# Editing a nanobody against an Imm30 family immunity protein

A surface that mixes charged and nonpolar side chains poses a double problem: a binder must cover the oily patches while leaving nearby charges with a partner or with water. The target here, an Imm30 family immunity protein from Methylorubrum podarium, presents such a surface, mostly on helices. All structures and binding outcomes are computed, not measured.

Target sequence: MSGADRSAWDALRHEVERGGARPHVIDTLIGRLPDRRDAGATAALLSLLSDRAPYDEGMFSILHAAEAADDATYVAGLLESVETLTTAAPRWASIVLMRVLNHEGSRDALVRQVRAAPVAVKEAVRSLAERIDAASPEFRNRTAPVILAAG

Starting nanobody: EVQLVESGGGLVEAGGSLRLSCVASGLTSTIKAMAWFRQVPGQEREFVSHISKDGDSTYYADSVKGRFTISRDNAKNAMYLQMNELKPDDTAVYYCAAALDDDGITVPVEFFSFWGQGTQVTVSS

Numbering runs sequentially along each chain, not by an antibody scheme. The starting nanobody engages mainly through its CDR3 loop, which spans the target's acidic Asp56 and Glu57, basic Arg91 and Arg99, and nonpolar Phe60, Ile95 and Met98. Every edit is to the binder and lies in CDR3 unless noted. The starting design is the first running best.

## Trial 1: Asp101Met/Asp103Trp

If Asp101Met/Asp103Trp is made, the binder is predicted to bind the target less well. Both aspartates originally form salt bridges with the target's Arg99, and Asp103 also hydrogen-bonds to the target's Asn102 and His103. The variant has no reliable pose. Removing both charges near the arginine is a plausible cause, though the edits cannot be separated.

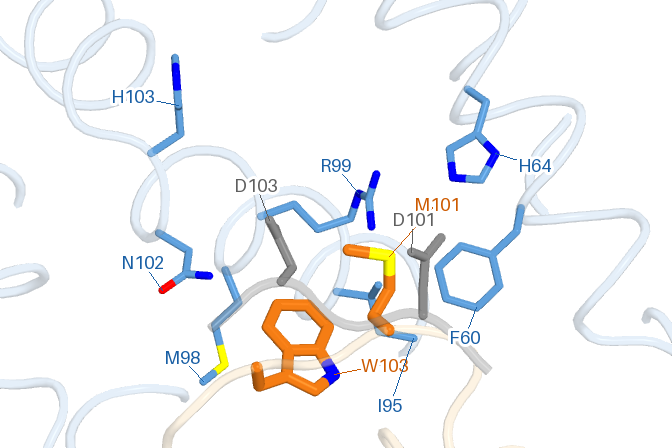
Asp101Met/Asp103Trp near the target's Phe60, Arg99, Asn102 and His103, with old side chains gray, new ones orange and target residues blue. Only one of the repeated predictions is pictured each time, with dashes for its possible hydrogen bonds; some don't hold up in repeat predictions, and the text doesn't count them.

## Trial 2: Leu100Lys/Phe112Glu

Leu100Lys/Phe112Glu seems, by prediction, to hurt binding severely. Leu100 rests against the target's Asp56, Glu57 and Phe60, while Phe112 only grazes the target's Arg91. Each new charge looks complementary to a neighbor, yet no dependable pose emerges. Lost nonpolar packing may outweigh any attraction.

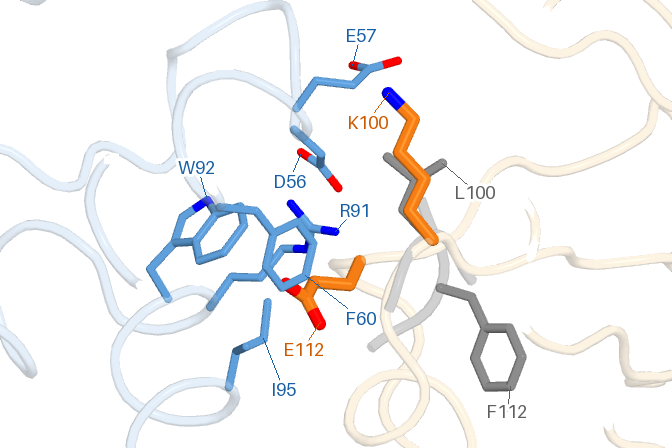
Leu100Lys/Phe112Glu laid onto the earlier pose, near the target's Asp56, Glu57, Phe60 and Arg91.

## Trial 3: Val107Tyr/Phe112Leu

With Val107Tyr/Phe112Leu, the binder is expected to hold the target about as tightly as the running best, which stays in place. Val107 lies against the target's Ser136 and Glu138, whereas tyrosine finds no consistent contact. Leu112 brushes the target's Arg91 as phenylalanine did. Neither original side chain appears essential.

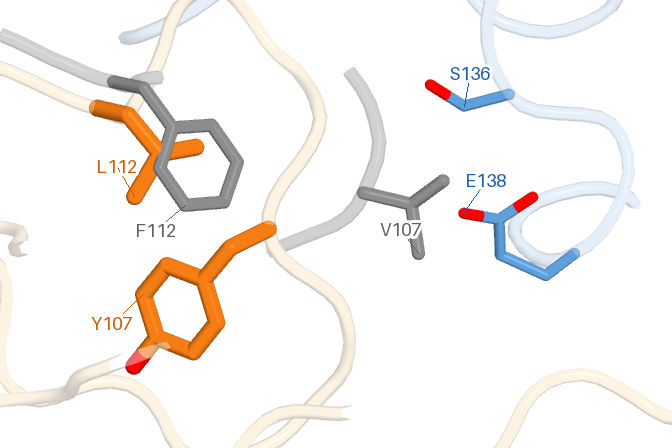
Val107Tyr/Phe112Leu with the target's Ser136 and Glu138.

## Trial 4: Ser113His

If Ser113His is made, predicted binding weakens. Ser113 sits against the target's Asp56 and hydrogen-bonds to it; with histidine, the pose is uncertain. A small hydroxyl suits close approach to a carboxylate, and the ring is probably too bulky to reproduce that geometry.

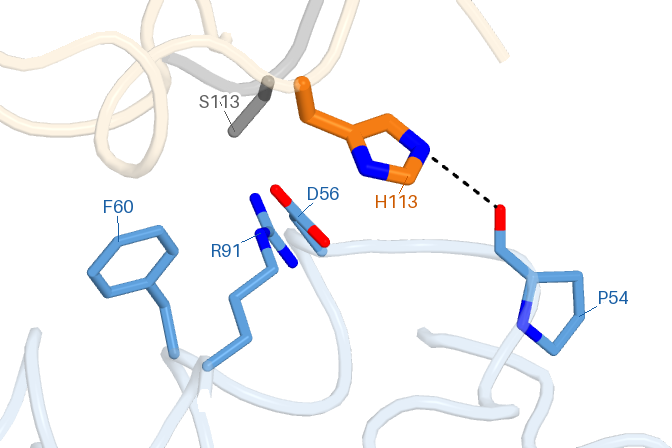
Ser113His with the target's Pro54, Asp56, Phe60 and Arg91.

## Trial 5: Asp101Lys

Asp101Lys appears to hurt modelled binding badly. Asp101 touches the target's Phe60 and pairs with its Arg99, and the lysine variant cannot be placed with confidence. The likely reason is that charge reversal turns a salt bridge into repulsion.

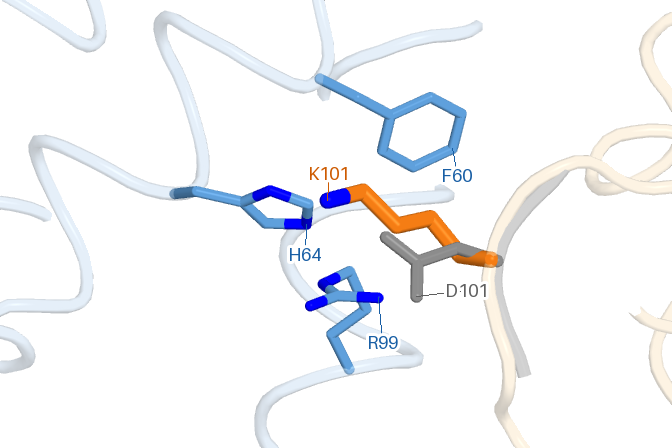
Asp101Lys laid onto the earlier pose, beside the target's Phe60, His64 and Arg99.

## Trial 6: Tyr59Arg/Phe114His

With Tyr59Arg/Phe114His, the binder is predicted to hold the target more loosely. Tyr59, in CDR2, leans on the target's Glu138, and Phe114 makes marginal contact with the target's Glu57. Arginine could in principle pair with glutamate, but the variant has no trustworthy pose, and the contacts do not show which edit is responsible.

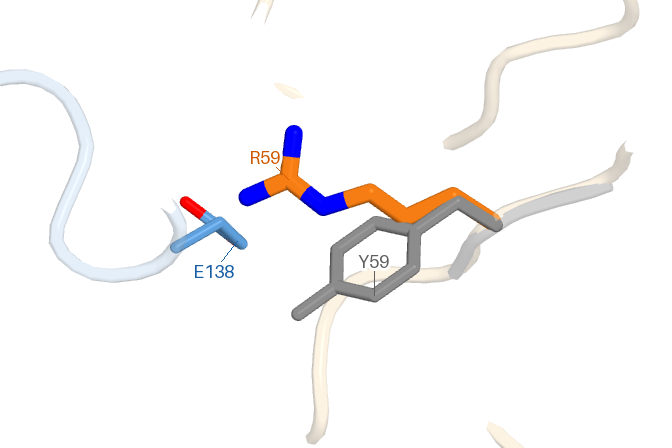
Tyr59Arg laid onto the earlier pose, beside the target's Glu138.

## Trial 7: Leu100Phe/Phe111Thr

If Leu100Phe/Phe111Thr is made, the binder is expected to bind less well. Leu100 covers the target's Asp56, Glu57 and Phe60, and Phe111 covers the target's Ile95 and Met98. The variant's placement is unresolved. A ring may crowd the first site, or a hydroxyl may suit the nonpolar second site poorly.

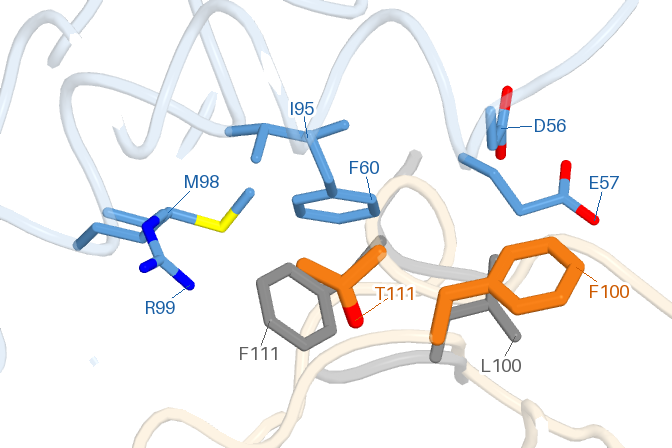
Leu100Phe/Phe111Thr with the target's Asp56, Glu57, Phe60, Ile95 and Met98.

## Trial 8: Asp101Glu/Val107Phe

Asp101Glu/Val107Phe seems to help predicted binding greatly, and the variant becomes the running best. Glu101 keeps the contact with the target's Phe60 and the salt bridge to its Arg99, and adds a hydrogen bond to its His64. The extra methylene plausibly provides the reach. Phe107 retains valine's contact with the target's Glu138 but not with Ser136. This trial alone cannot divide the credit.

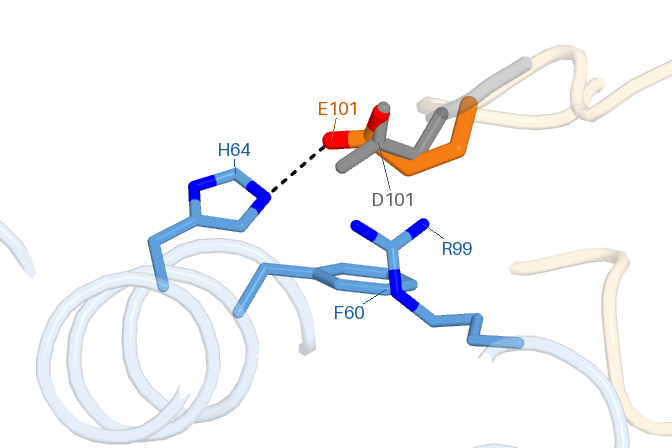
Asp101Glu with the target's Phe60, His64 and Arg99.

## Trial 9: Pro108Phe/Phe111Val

With Pro108Phe/Phe111Val, the binder is predicted to hold the target more tightly, and both edits are carried forward. In the running best, Pro108 touches the target's Met98 and Phe139. Phenylalanine keeps these and extends to the target's Ile132, Ala135 and Ser136, while Val111 largely withdraws from the target's Ile95 and Met98.

The loop also adjusts. The binder's Ile105 gains contact with the target's Met98 and Asn102, its Phe107 shifts from the target's Glu138 to Phe139, and its Asp103 loses packing against that same Asn102. Fuller coverage of the nonpolar patch may explain the gain, though neither edit is tested alone.

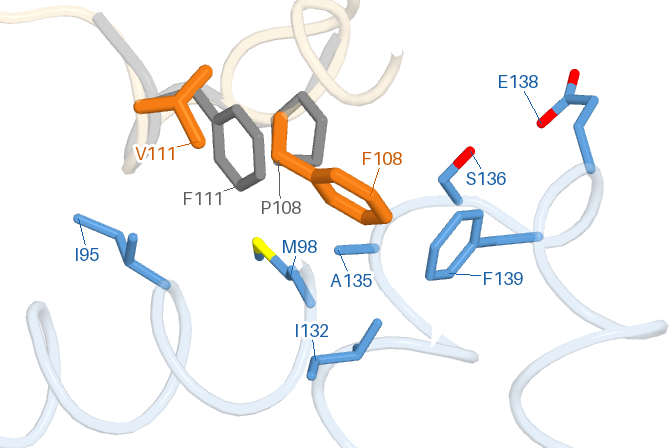
Pro108Phe/Phe111Val with the target's Ile95, Met98, Ile132, Ala135, Ser136 and Phe139.

## Trial 10: Glu110Met

If Glu110Met is made, predicted binding becomes far weaker. Glu110 has a backbone hydrogen bond with the target's Arg91 and lies along its Arg91, Ser94, Ile95 and Met98. Methionine is similar in length, yet gives no credible pose. A negative charge near the arginine may matter, although no salt bridge is modelled there.

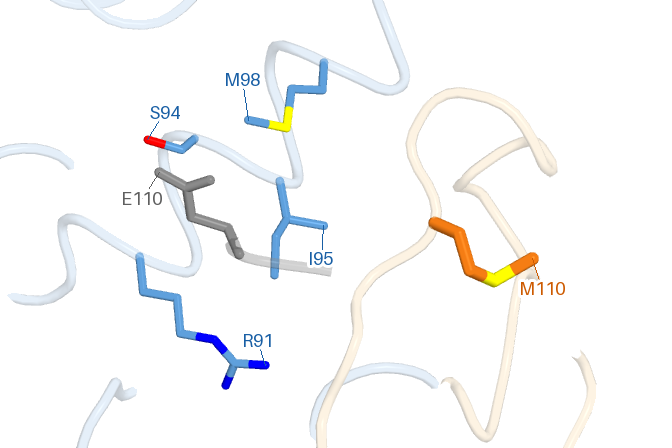
Glu110Met laid onto the earlier pose, near the target's Arg91, Ser94, Ile95 and Met98.

## Trial 11: Asp103Glu/Gly104Trp

Asp103Glu/Gly104Trp appears to hurt modelled binding. Asp103 has a salt bridge to the target's Arg99 and a backbone hydrogen bond with its Asn102; glutamate makes no lasting contact. Where Gly104 only skims that asparagine, tryptophan covers the target's Met98, Asn102 and Phe139.

The binder's Asp102 now pairs with the target's Arg99, its Ile105 leaves the target's Asn102 and Phe139, and its Phe107 moves from Phe139 to the target's Pro137 and Glu138. The new ring may simply displace useful contacts.

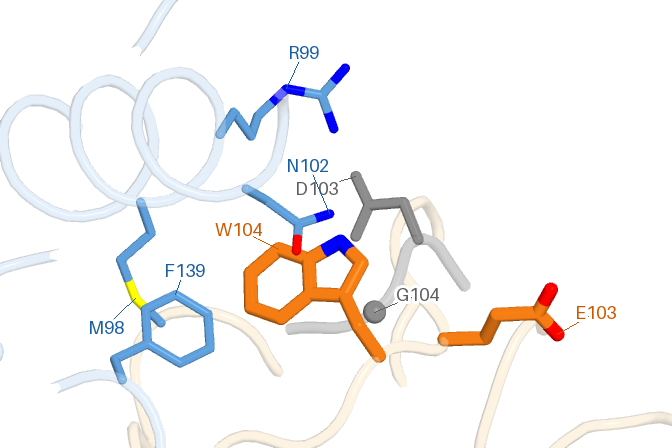
Asp103Glu/Gly104Trp with the target's Met98, Arg99, Asn102 and Phe139.

## Trial 12: Asp103Ser/Phe112Tyr

With Asp103Ser/Phe112Tyr, the binder is expected to hold the target more loosely. Ser103 preserves the backbone hydrogen bond with the target's Asn102 but gives up the salt bridge to its Arg99. Tyr112 remains at the fringe of the target's Arg91. The missing charge pair is the likelier cause, though it is not isolated.

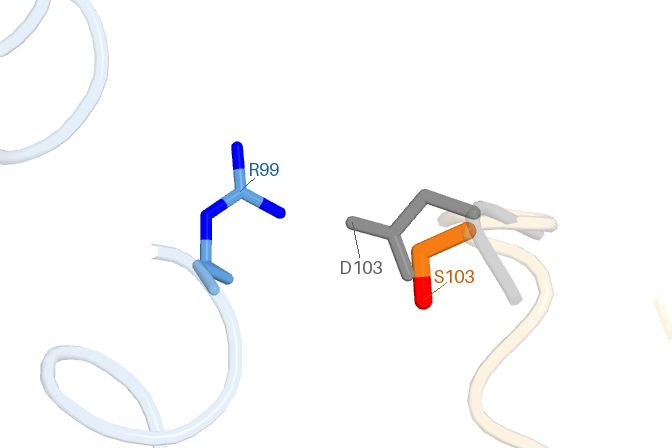
Asp103Ser beside the target's Arg99.

## Trial 13: Asp103Gly/Glu110Tyr

If Asp103Gly/Glu110Tyr is made, the binder is predicted to bind far less well. The edits remove the carboxylate paired with the target's Arg99 and the one near its Arg91, and no convincing pose remains. Because replacing Glu110 alone is already very costly, the share due to glycine is unknown.

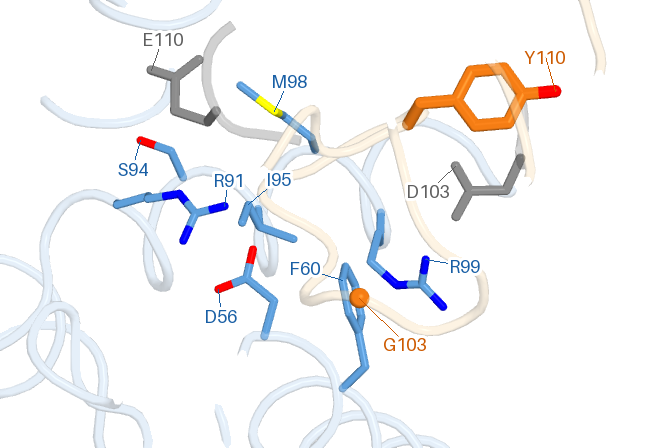
Asp103Gly/Glu110Tyr laid onto the earlier pose, near the target's Arg91, Ser94, Ile95, Met98 and Arg99.

## Trial 14: Ile105Leu

Ile105Leu seems to help computed binding and joins the running best. Leucine keeps isoleucine's contacts with the target's Met98, Asn102 and Phe139, and also reaches its Arg99. With size and polarity unchanged, moving the branch point outward probably improves the fit.

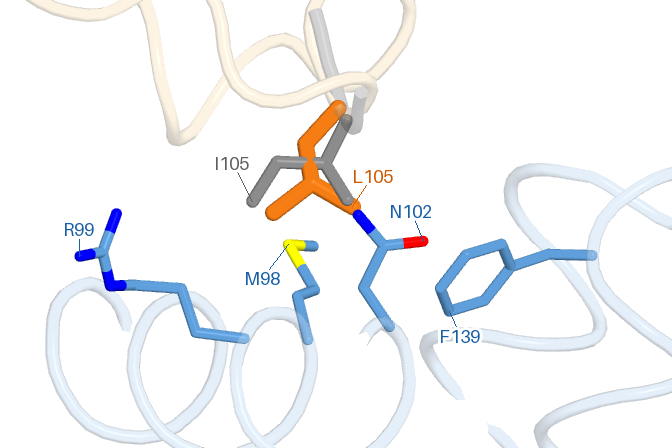
Ile105Leu with the target's Met98, Arg99, Asn102 and Phe139.

## Trial 15: Leu100Ile

With Leu100Ile, the binder is predicted to hold the target about as tightly as the running best, and Leu100 is retained. Both isomers lie against the target's Asp56, Glu57 and Phe60. This site apparently accepts either branching pattern in a medium aliphatic side chain.

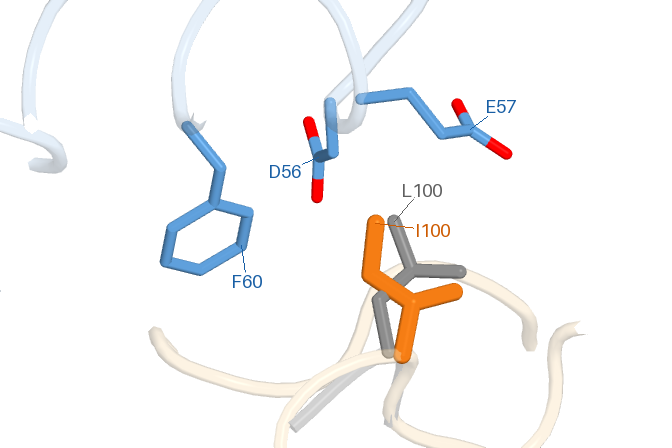
Leu100Ile with the target's Asp56, Glu57 and Phe60.

## Trial 16: Glu101Phe/Leu105Asp

If Glu101Phe/Leu105Asp is made, expected binding falls sharply. Phe101 touches the target's Phe60 and His64 but loses the hydrogen bond to His64 and the salt bridge to Arg99. Asp105 pairs with that arginine instead, abandoning leucine's packing against the target's Met98, Asn102 and Phe139.

The binder's Gly104 gains a backbone hydrogen bond with the target's Asn102, while its Tyr59 loses a hydrogen bond to the target's Glu138. Relocating the salt bridge does not appear to repay these losses.

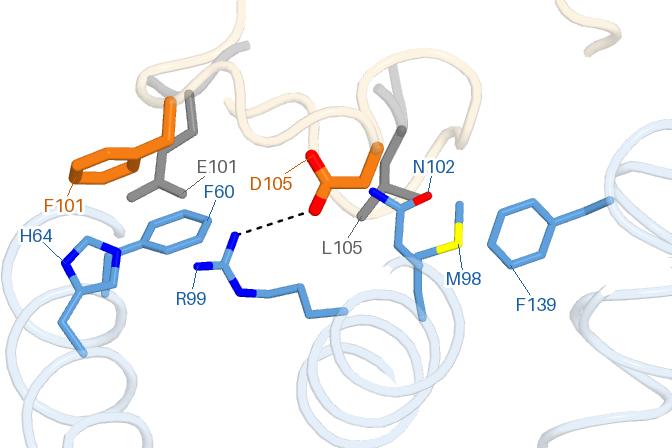
Glu101Phe/Leu105Asp with the target's Phe60, His64, Met98, Arg99, Asn102 and Phe139.

## Trial 17: Glu101Asp

Glu101Asp seems to hurt predicted binding severely. Aspartate still pairs with the target's Arg99 but no longer reaches its Phe60 or His64. This single reversion indicates that length matters alongside charge, and suggests that Glu101 contributes substantially to the gain in trial 8.

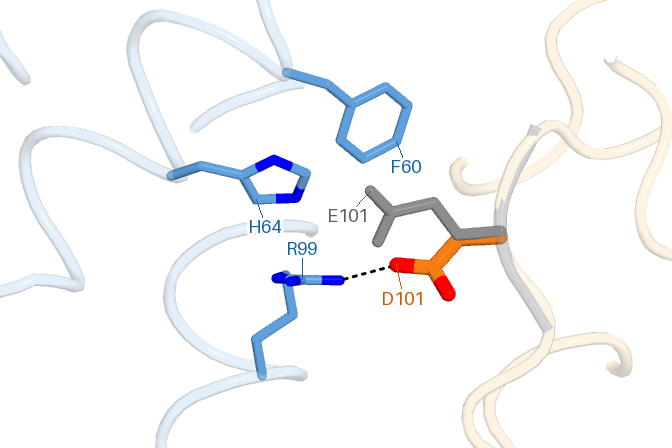
Glu101Asp with the target's Phe60, His64 and Arg99.

## The overall best design

The best design comes from trial 14 and carries Asp101Glu/Ile105Leu/Val107Phe/Pro108Phe/Phe111Val. Its interface is modelled with confidence, and it is predicted to bind far better than the starting nanobody.

Final sequence: EVQLVESGGGLVEAGGSLRLSCVASGLTSTIKAMAWFRQVPGQEREFVSHISKDGDSTYYADSVKGRFTISRDNAKNAMYLQMNELKPDDTAVYYCAAALEDDGLTFFVEVFSFWGQGTQVTVSS

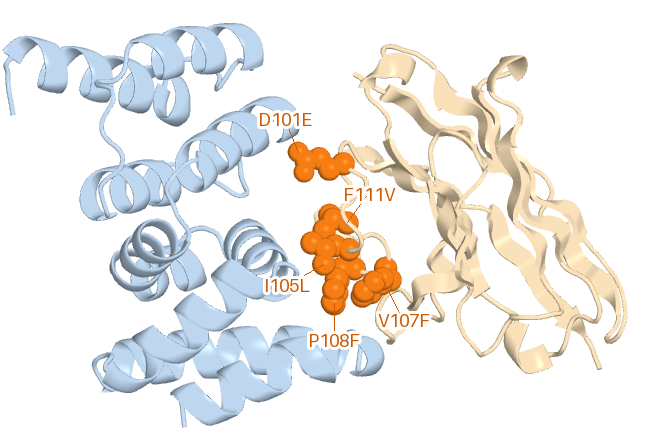
The whole final complex, with the target pale blue, the binder pale orange and side chains that differ from the start as orange spheres.

## What the target wants from a binder

The predictions favor a CDR3 with precisely placed acidic side chains. Binder position 101 does best with glutamate, long enough to reach the target's Phe60, His64 and Arg99. Aspartate at 103 also pairs with that arginine, although its replacements are only tested alongside other edits. Glutamate is favored at 110, beside the target's Arg91.

Around the target's Met98 and Phe139, the predictions favor nonpolar coverage: leucine at binder position 105 and phenylalanine at 108, the latter accompanied by valine at 111. Phe107 adjoins this patch, but its own benefit is unproven. Near the target's Asp56, leucine or isoleucine suits position 100, and a small hydrogen-bonding serine suits 113. The binder's Tyr59 adds a hydrogen bond to the target's Glu138.

The predictions disfavor shortening Glu101 or making that position basic, removing the acid at 110, and adding bulk at 113. Variants that trade nonpolar packing for a charge at 100 or 105 also fare poorly, even with an opposite charge nearby on the target.